Scientist: The target is a DUF3006 domain-containing protein from Eubacteriales: MDLLIVDRIEENTAVCEDEQGNMQSIPLSQLPAGVKEGDCLVRKEDGYLIDRQLTQRRRQEILDLQNSLWN

The starting nanobody, numbered sequentially along its chain, is: QVQLQESGGGLVQPGGSLTLSCAASGYTSRNRIVGWFRQAPGKENEGVAAIDSQLGTITYADSVKGRFTISRDNAKDTVYLRMNSLKPEDTAIYYCASIPLRLDLSNTKEYWGQGTQVTVSS

Predicted structure:
Amino acid sequence: MDLLIVDRIEENTAVCEDEQGNMQSIPLSQLPAGVKEGDCLVRKEDGYLIDRQLTQRRRQEILDLQNSLWN
Amino acid sequence: QVQLQESGGGLVQPGGSLTLSCAASGYTSRNRIVGWFRQAPGKENEGVAAIDSQLGTITYADSVKGRFTISRDNAKDTVYLRMNSLKPEDTAIYYCASIPLRLDLSNTKEYWGQGTQVTVSS
Repeated sequence: MDLLIVDRIEENTAVCEDEQGNMQSIPLSQLPAGVKEGDCLVRKEDGYLIDRQLTQRRRQEILDLQNSLWN
Repeated sequence: QVQLQESGGGLVQPGGSLTLSCAASGYTSRNRIVGWFRQAPGKENEGVAAIDSQLGTITYADSVKGRFTISRDNAKDTVYLRMNSLKPEDTAIYYCASIPLRLDLSNTKEYWGQGTQVTVSS
């Protein structure tokens, strides 16, 4: 399945990173209202949805990784 | 190619302040942690502060909490470390580093700057 991470929001597009590390620009008109940086997007027939459970899990994994870098 | 450049180091008296900058170029993705690390003579490298470049999550080493503040300016791809109430024990070479958040989505390498010297001495 096509997973995208929203990297940044430009004026009328979201620049997203795919599973291969490639950047894609998606018009905001094809995305749910309220999409923001760090959201995980999953593909649907006519657009994308925010996977809120995956987004929350990813946020926790980022925090865990940051805390693991300390000595 | 990604390059990190530290600046803002110098010599200050105890109790003084400095602000370090880490300017980045060549990034294609903000899906990284930017952190400050330091190494004093004869000691191991230690983490000081880190910020997630995408979400803004901040962590500090206990030894600097309340004295140091990390922040970012994504428009300039720059991360700052404001250091207040400096002590002789803070004397070190300070490095910034950019560390991948999710290797399976981004096959980018860990990058390090060349370091900037901070000396706290009366």

How does it sit?

Colleague: Nothing here is measured in a lab; every structure and effect comes from computational prediction. CDR1 meets the target's D7, R8 and E17, on its strands. CDR2 lies along the target's helical stretch from R58 to W70, and CDR3 reaches its I5, E19, I62 and L69.

Scientist: In CDR3, L105 rests against target I5 and E19. Does the L105I variant retain less predicted affinity than the parent sequence?

Colleague: No, it is predicted to retain about the same, so the parent stays. Isoleucine only grazes target E19, and binder R30 loses its salt bridge to target E37, apparently at little cost.

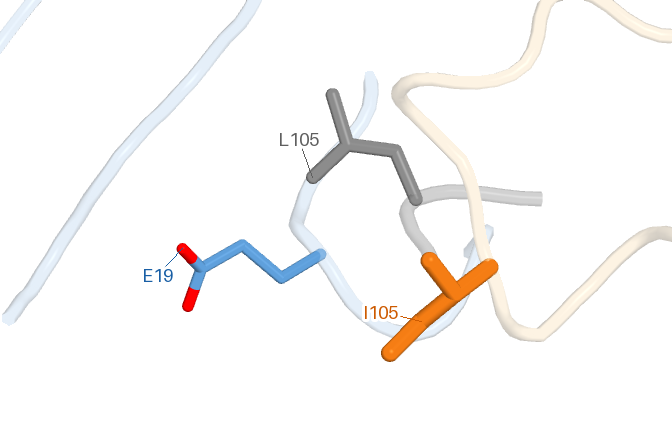
L105I near target E19, with the old binder laid onto the new pose, the old side chain gray, the new one orange and the target's residue blue. Here and below, any dashes link polar atoms that lie close in one sampled model; some don't hold up in repeat predictions, and the text doesn't count them.

Scientist: Also in CDR3, I99 contacts target L69, while R102 brushes target I5 and R58. I99P/R102H would impair recognition. True?

Colleague: True, predicted recognition is impaired. The variant cannot be placed reliably. Proline may distort the loop, but either substitution could be responsible.

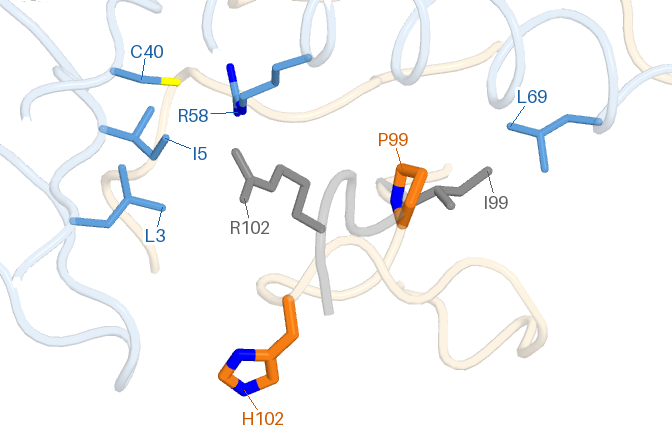
I99P/R102H laid onto the earlier pose, near target I5, R58 and L69.

Scientist: T28 in CDR1 has no consistent contact. Sort T28V: stronger binder, weaker binder or no change.

Colleague: No real change predicted, so it isn't kept. The valine backbone hydrogen-bonds to target R8, and binder Y27 engages target D7 and R8. Binder S29 loses its bond to target E17, perhaps offsetting those gains.

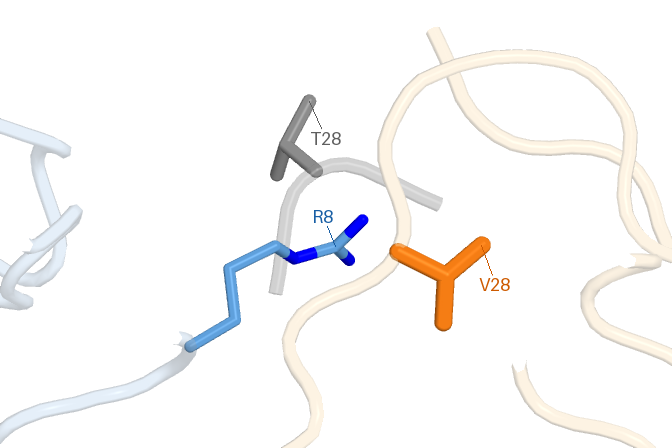
T28V beside target R8.

Scientist: Back to binder L105, against target I5 and E19. Your verdict on L105A: a help, a hindrance or neither?

Colleague: Neither, really, in the prediction. Alanine hardly reaches target E19, and binder R30 again loses its salt bridge. Leucine's bulk seems dispensable here.

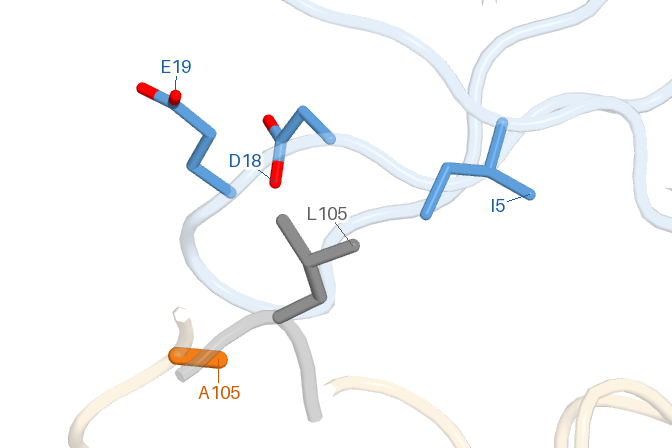
L105A with target I5, D18 and E19.

Scientist: D104 in CDR3 has no regular partner. Describe how D104K binds compared with the parent sequence.

Colleague: It is modelled to bind much as the parent does. Lysine finds no partner either, which may be why reversing the charge is tolerated, although binder R30 loses its salt bridge and binder A50 leaves target W70.

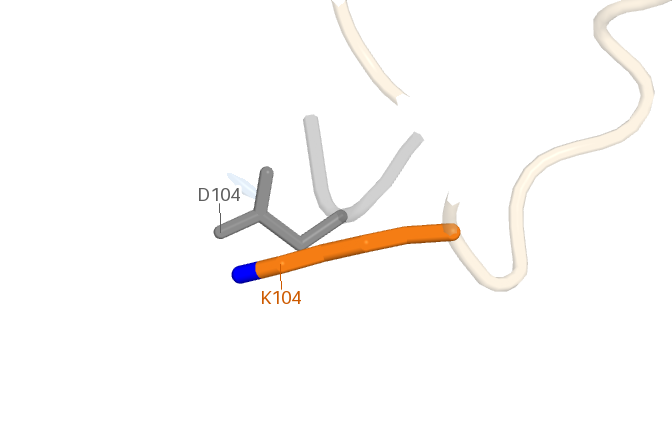
D104K, with no target residue close enough to show.

Scientist: S29 in CDR1 hydrogen-bonds to target E17 and touches target M23; I58 in CDR2 skims target Q66. Is S29L/I58Y harmful or helpful?

Colleague: Harmful, the prediction suggests, and no dependable pose emerges. Leucine lacks serine's hydroxyl and may crowd the site, but its effect can't be separated from tyrosine's.

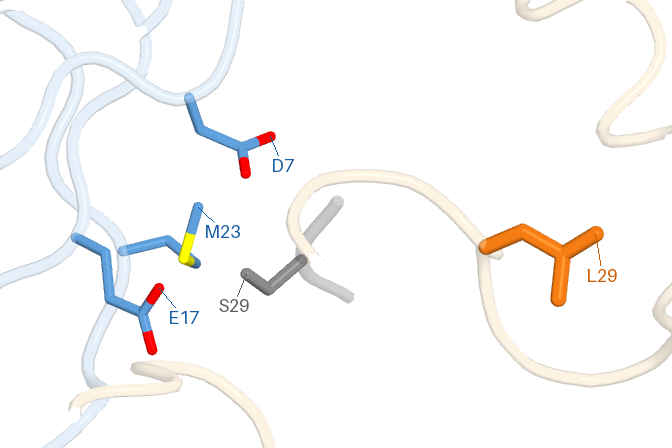
S29L laid onto the earlier pose, near target D7, E17 and M23.

Scientist: The parent still has L105 against target I5 and E19. Does L105Q retain less affinity?

Colleague: No, it holds far more predicted affinity and becomes the parent sequence. Glutamine merely brushes target R58, and binder R30's salt bridge goes. However, binder L103 now meets target L3, binder A50 meets target Q66, and the backbone of binder R102 bonds to target R58. The gain may come from the interface resettling, since glutamine's own contact doesn't explain it.

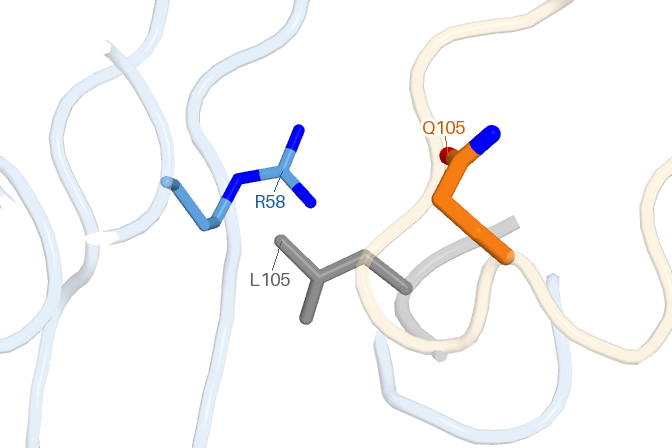
L105Q near target R58, with the old binder laid onto the new pose.

Scientist: D52 in CDR2 now just grazes target Q66. D52Y would impair recognition. True?

Colleague: Not true; predicted recognition improves, and D52Y is carried forward. Tyrosine hydrogen-bonds to target R58 and lies against target I62, whose nonpolar side chain probably suits a ring better than a carboxylate. Binder R30 also regains its salt bridge, though binder A50 leaves target Q66.

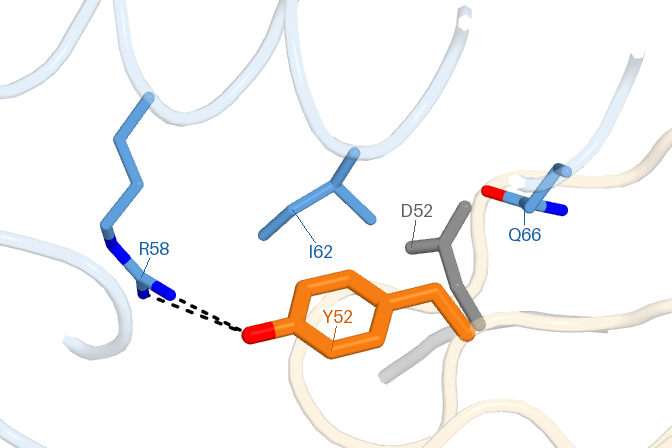
D52Y with target R58, I62 and Q66.

Scientist: T59 in CDR2 sits against target Q66. Which bin for T59I: stronger, weaker or no change?

Colleague: A far weaker binder, as computed, with no trustworthy pose to inspect. Both side chains are beta-branched, so the lost hydroxyl or the added bulk beside that polar target residue is a plausible cause.

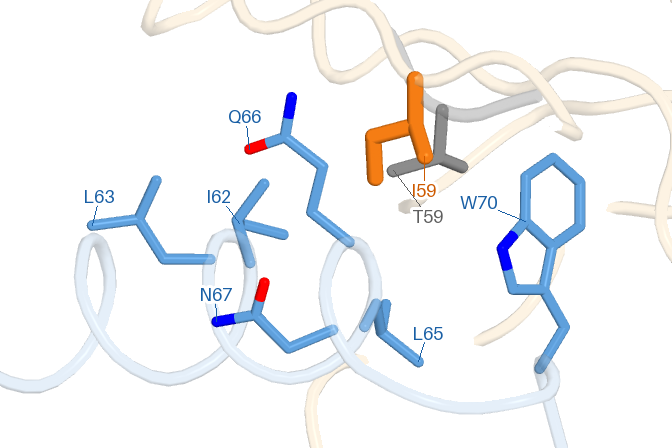
T59I with target residues including I62, Q66 and W70.

Scientist: Binder Q105 now has no lasting contact. What is your verdict on the reversal, Q105L: help, hindrance or neither?

Colleague: Neither for predicted binding, so glutamine stays. Leucine now settles against target R58, E61 and I62, away from its original partners. Glutamine's earlier advantage seems to depend on the surrounding sequence and pose.

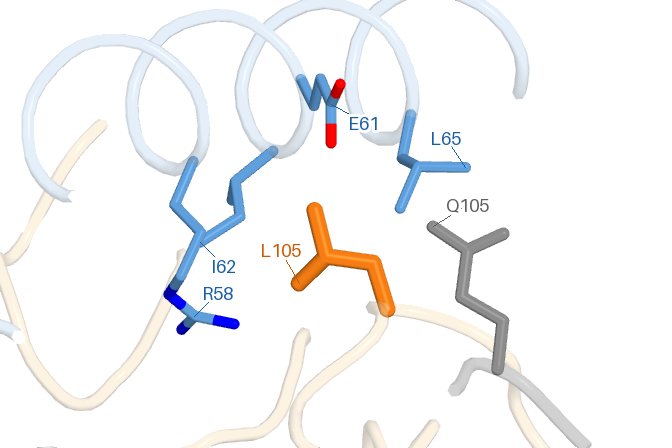
Q105L with target R58, E61, I62 and L65.

Scientist: Neither P100 nor T108 in CDR3 steadily touches the target. How does P100Y/T108R bind compared with the parent?

Colleague: It is predicted to bind more tightly, and both substitutions are kept. Tyrosine leans on target E17 and hydrogen-bonds to it, while arginine lies against target L65. Binder T59 also bonds to target Q66, and binder R102 reaches target Q20. Recruiting idle positions probably helps, but neither can be credited alone.

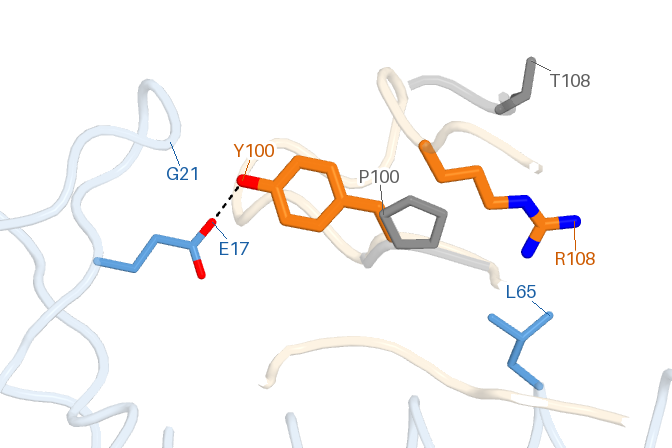
P100Y/T108R with target E17, G21 and L65.

Scientist: Binder S29 currently touches target M23. Is S29H harmful or helpful?

Colleague: Harmful, going by the prediction. Histidine keeps that contact, but binder Q54 trades target D7 for the backbone of target V6, and binder R108 leaves target L65. The larger ring may unsettle the interface, which would also fit the earlier variant containing leucine here.

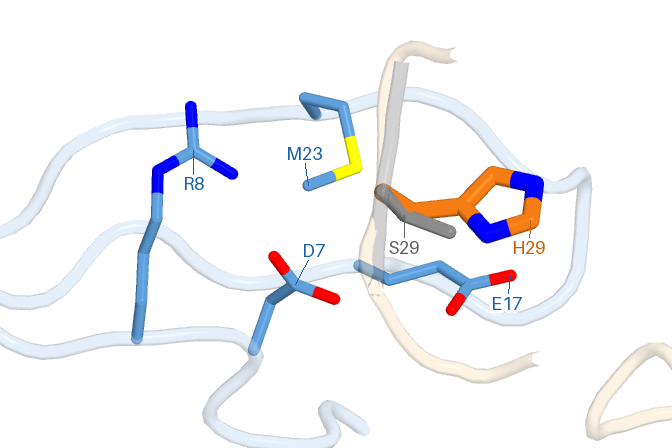
S29H among target D7, R8, E17 and M23.

Scientist: Binder T28 lightly touches target R8 and M23, and binder I58 skims target Q66. Does T28D/I58Q retain less affinity?

Colleague: Yes, it is expected to retain less. Aspartate forms a salt bridge and a backbone hydrogen bond with target R8 and contacts target M23, while glutamine still skims target Q66. These favorable-looking contacts don't explain the decline, and neither substitution is isolated.

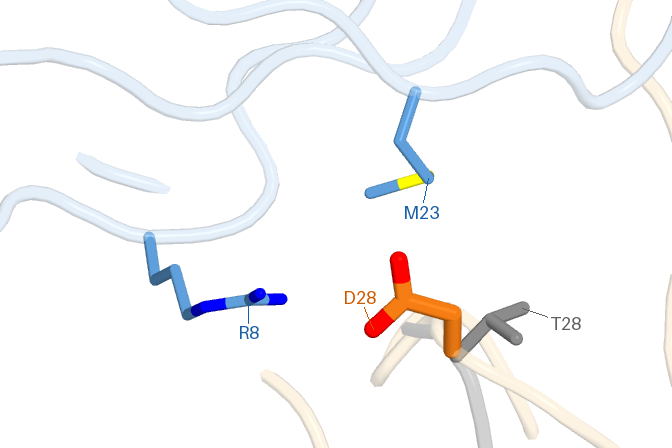
T28D beside target R8 and M23.

Scientist: Q54 in CDR2 rests on target D7 and hydrogen-bonds to it. Q54L would impair recognition. True?

Colleague: Not true; modelled recognition improves, giving a new parent sequence. Leucine nestles among target I5, D7, E37 and G38, and binder R102 gains a bond to the backbone of target Q20. Covering the nonpolar parts of that patch may be worth more than glutamine's hydrogen bond.

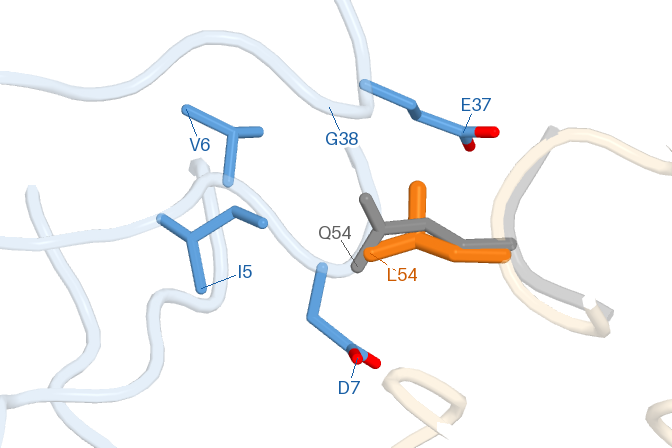
Q54L among target I5, D7, E37 and G38.

Scientist: In CDR3, L103 lies against target L3, L4, I5, E19 and R58, and D104 grazes target E19. Sort L103S/D104E: stronger, weaker or no change.

Colleague: A weaker predicted binder. Serine makes only glancing contacts, and glutamate sits against the like-charged target E19. Lost hydrophobic packing, repulsion or both could account for it.

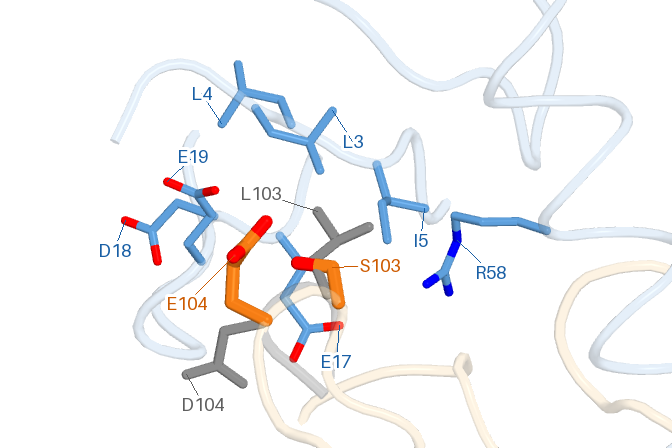
L103S/D104E with target L3, L4, I5, E19 and R58.

Scientist: I33 in CDR1 meets target I62, L65 and Q66. Could you give me your verdict on I33R?

Colleague: A hindrance to predicted binding. Arginine keeps target L65 and Q66 but loses target I62, and binder R108 ends up near the similarly positive target R58. This largely nonpolar helix face probably prefers a compact hydrophobic partner.

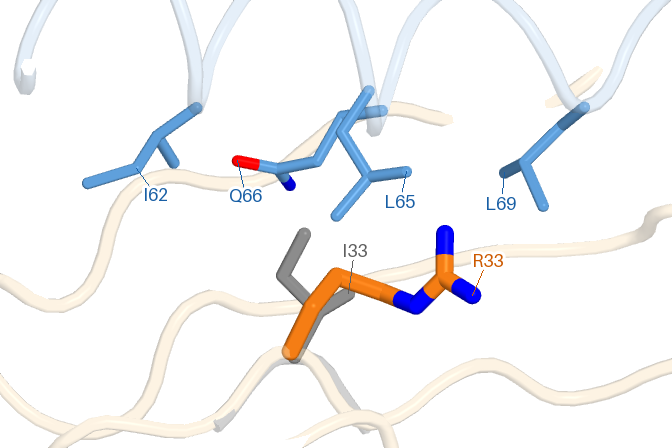
I33R with target I62, L65, Q66 and L69.

Scientist: Binder T28 now brushes target G21 and M23. Describe how T28S binds relative to the parent.

Colleague: About as the parent does, by prediction, so threonine stays. Serine only skirts target D7, R8 and M23, suggesting a peripheral position.

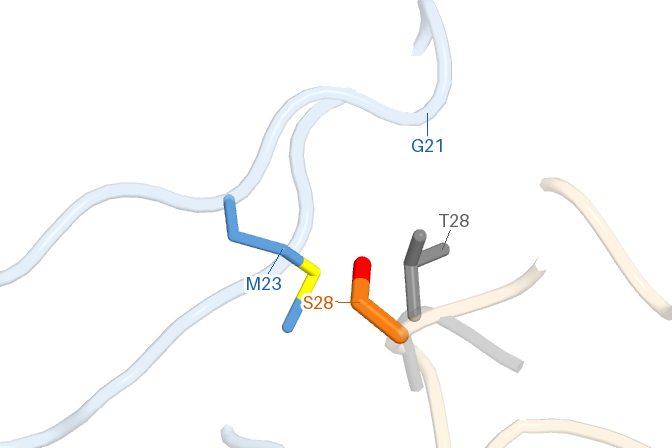
T28S near target G21 and M23.

Scientist: N31 in CDR1 hydrogen-bonds to target E17 and R58. Is N31F harmful or helpful?

Colleague: Harmful, apparently, for computed binding. Phenylalanine touches target I5, V6, D7 and E17 but cannot make those hydrogen bonds, and binder R102 loses target Q20 and G21. The added packing seems a poor exchange for the polar links.

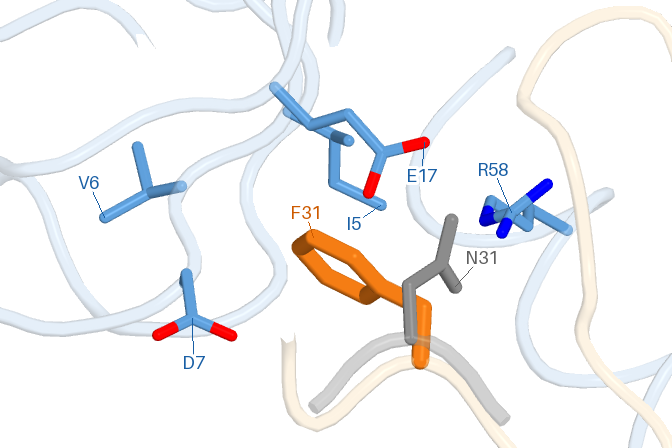
N31F among target I5, V6, D7, E17 and R58.

Scientist: Which design comes out best overall?

Colleague: The one carrying D52Y/Q54L/P100Y/L105Q/T108R, which has a confidently modelled interface and is predicted to bind far better than the start: QVQLQESGGGLVQPGGSLTLSCAASGYTSRNRIVGWFRQAPGKENEGVAAIYSLLGTITYADSVKGRFTISRDNAKDTVYLRMNSLKPEDTAIYYCASIYLRLDQSNRKEYWGQGTQVTVSS

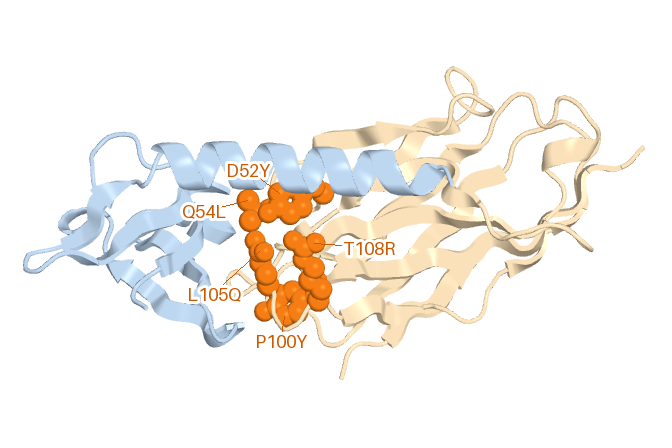
The whole final complex, with the target pale blue, the binder pale orange and the side chains that differ from the start as orange spheres.

Scientist: So what does this target want from a binder?

Colleague: Along the target's helix, the predictions favor hydrophobic or aromatic partners for its I62, supplied by binder I33, Y52 and L101, and a small hydroxyl-bearing residue, binder T59, beside target Q66. On the strands, they favor leucines at binder 54 and 103 around target I5, and hydrogen-bond donors around target E17: binder S29, N31 and Y100, although that tyrosine's benefit is seen only together with binder R108.

Binder 28 tolerates small neutral residues, and glutamine's advantage at binder 105 depends on context. The predictions argue against bulk at binder 29, phenylalanine at 31, arginine at 33 and especially isoleucine at 59. Less certainly, because the substitutions come in pairs, they discourage proline at binder 99 and shrinking binder 103 while bringing an acid up to target E19.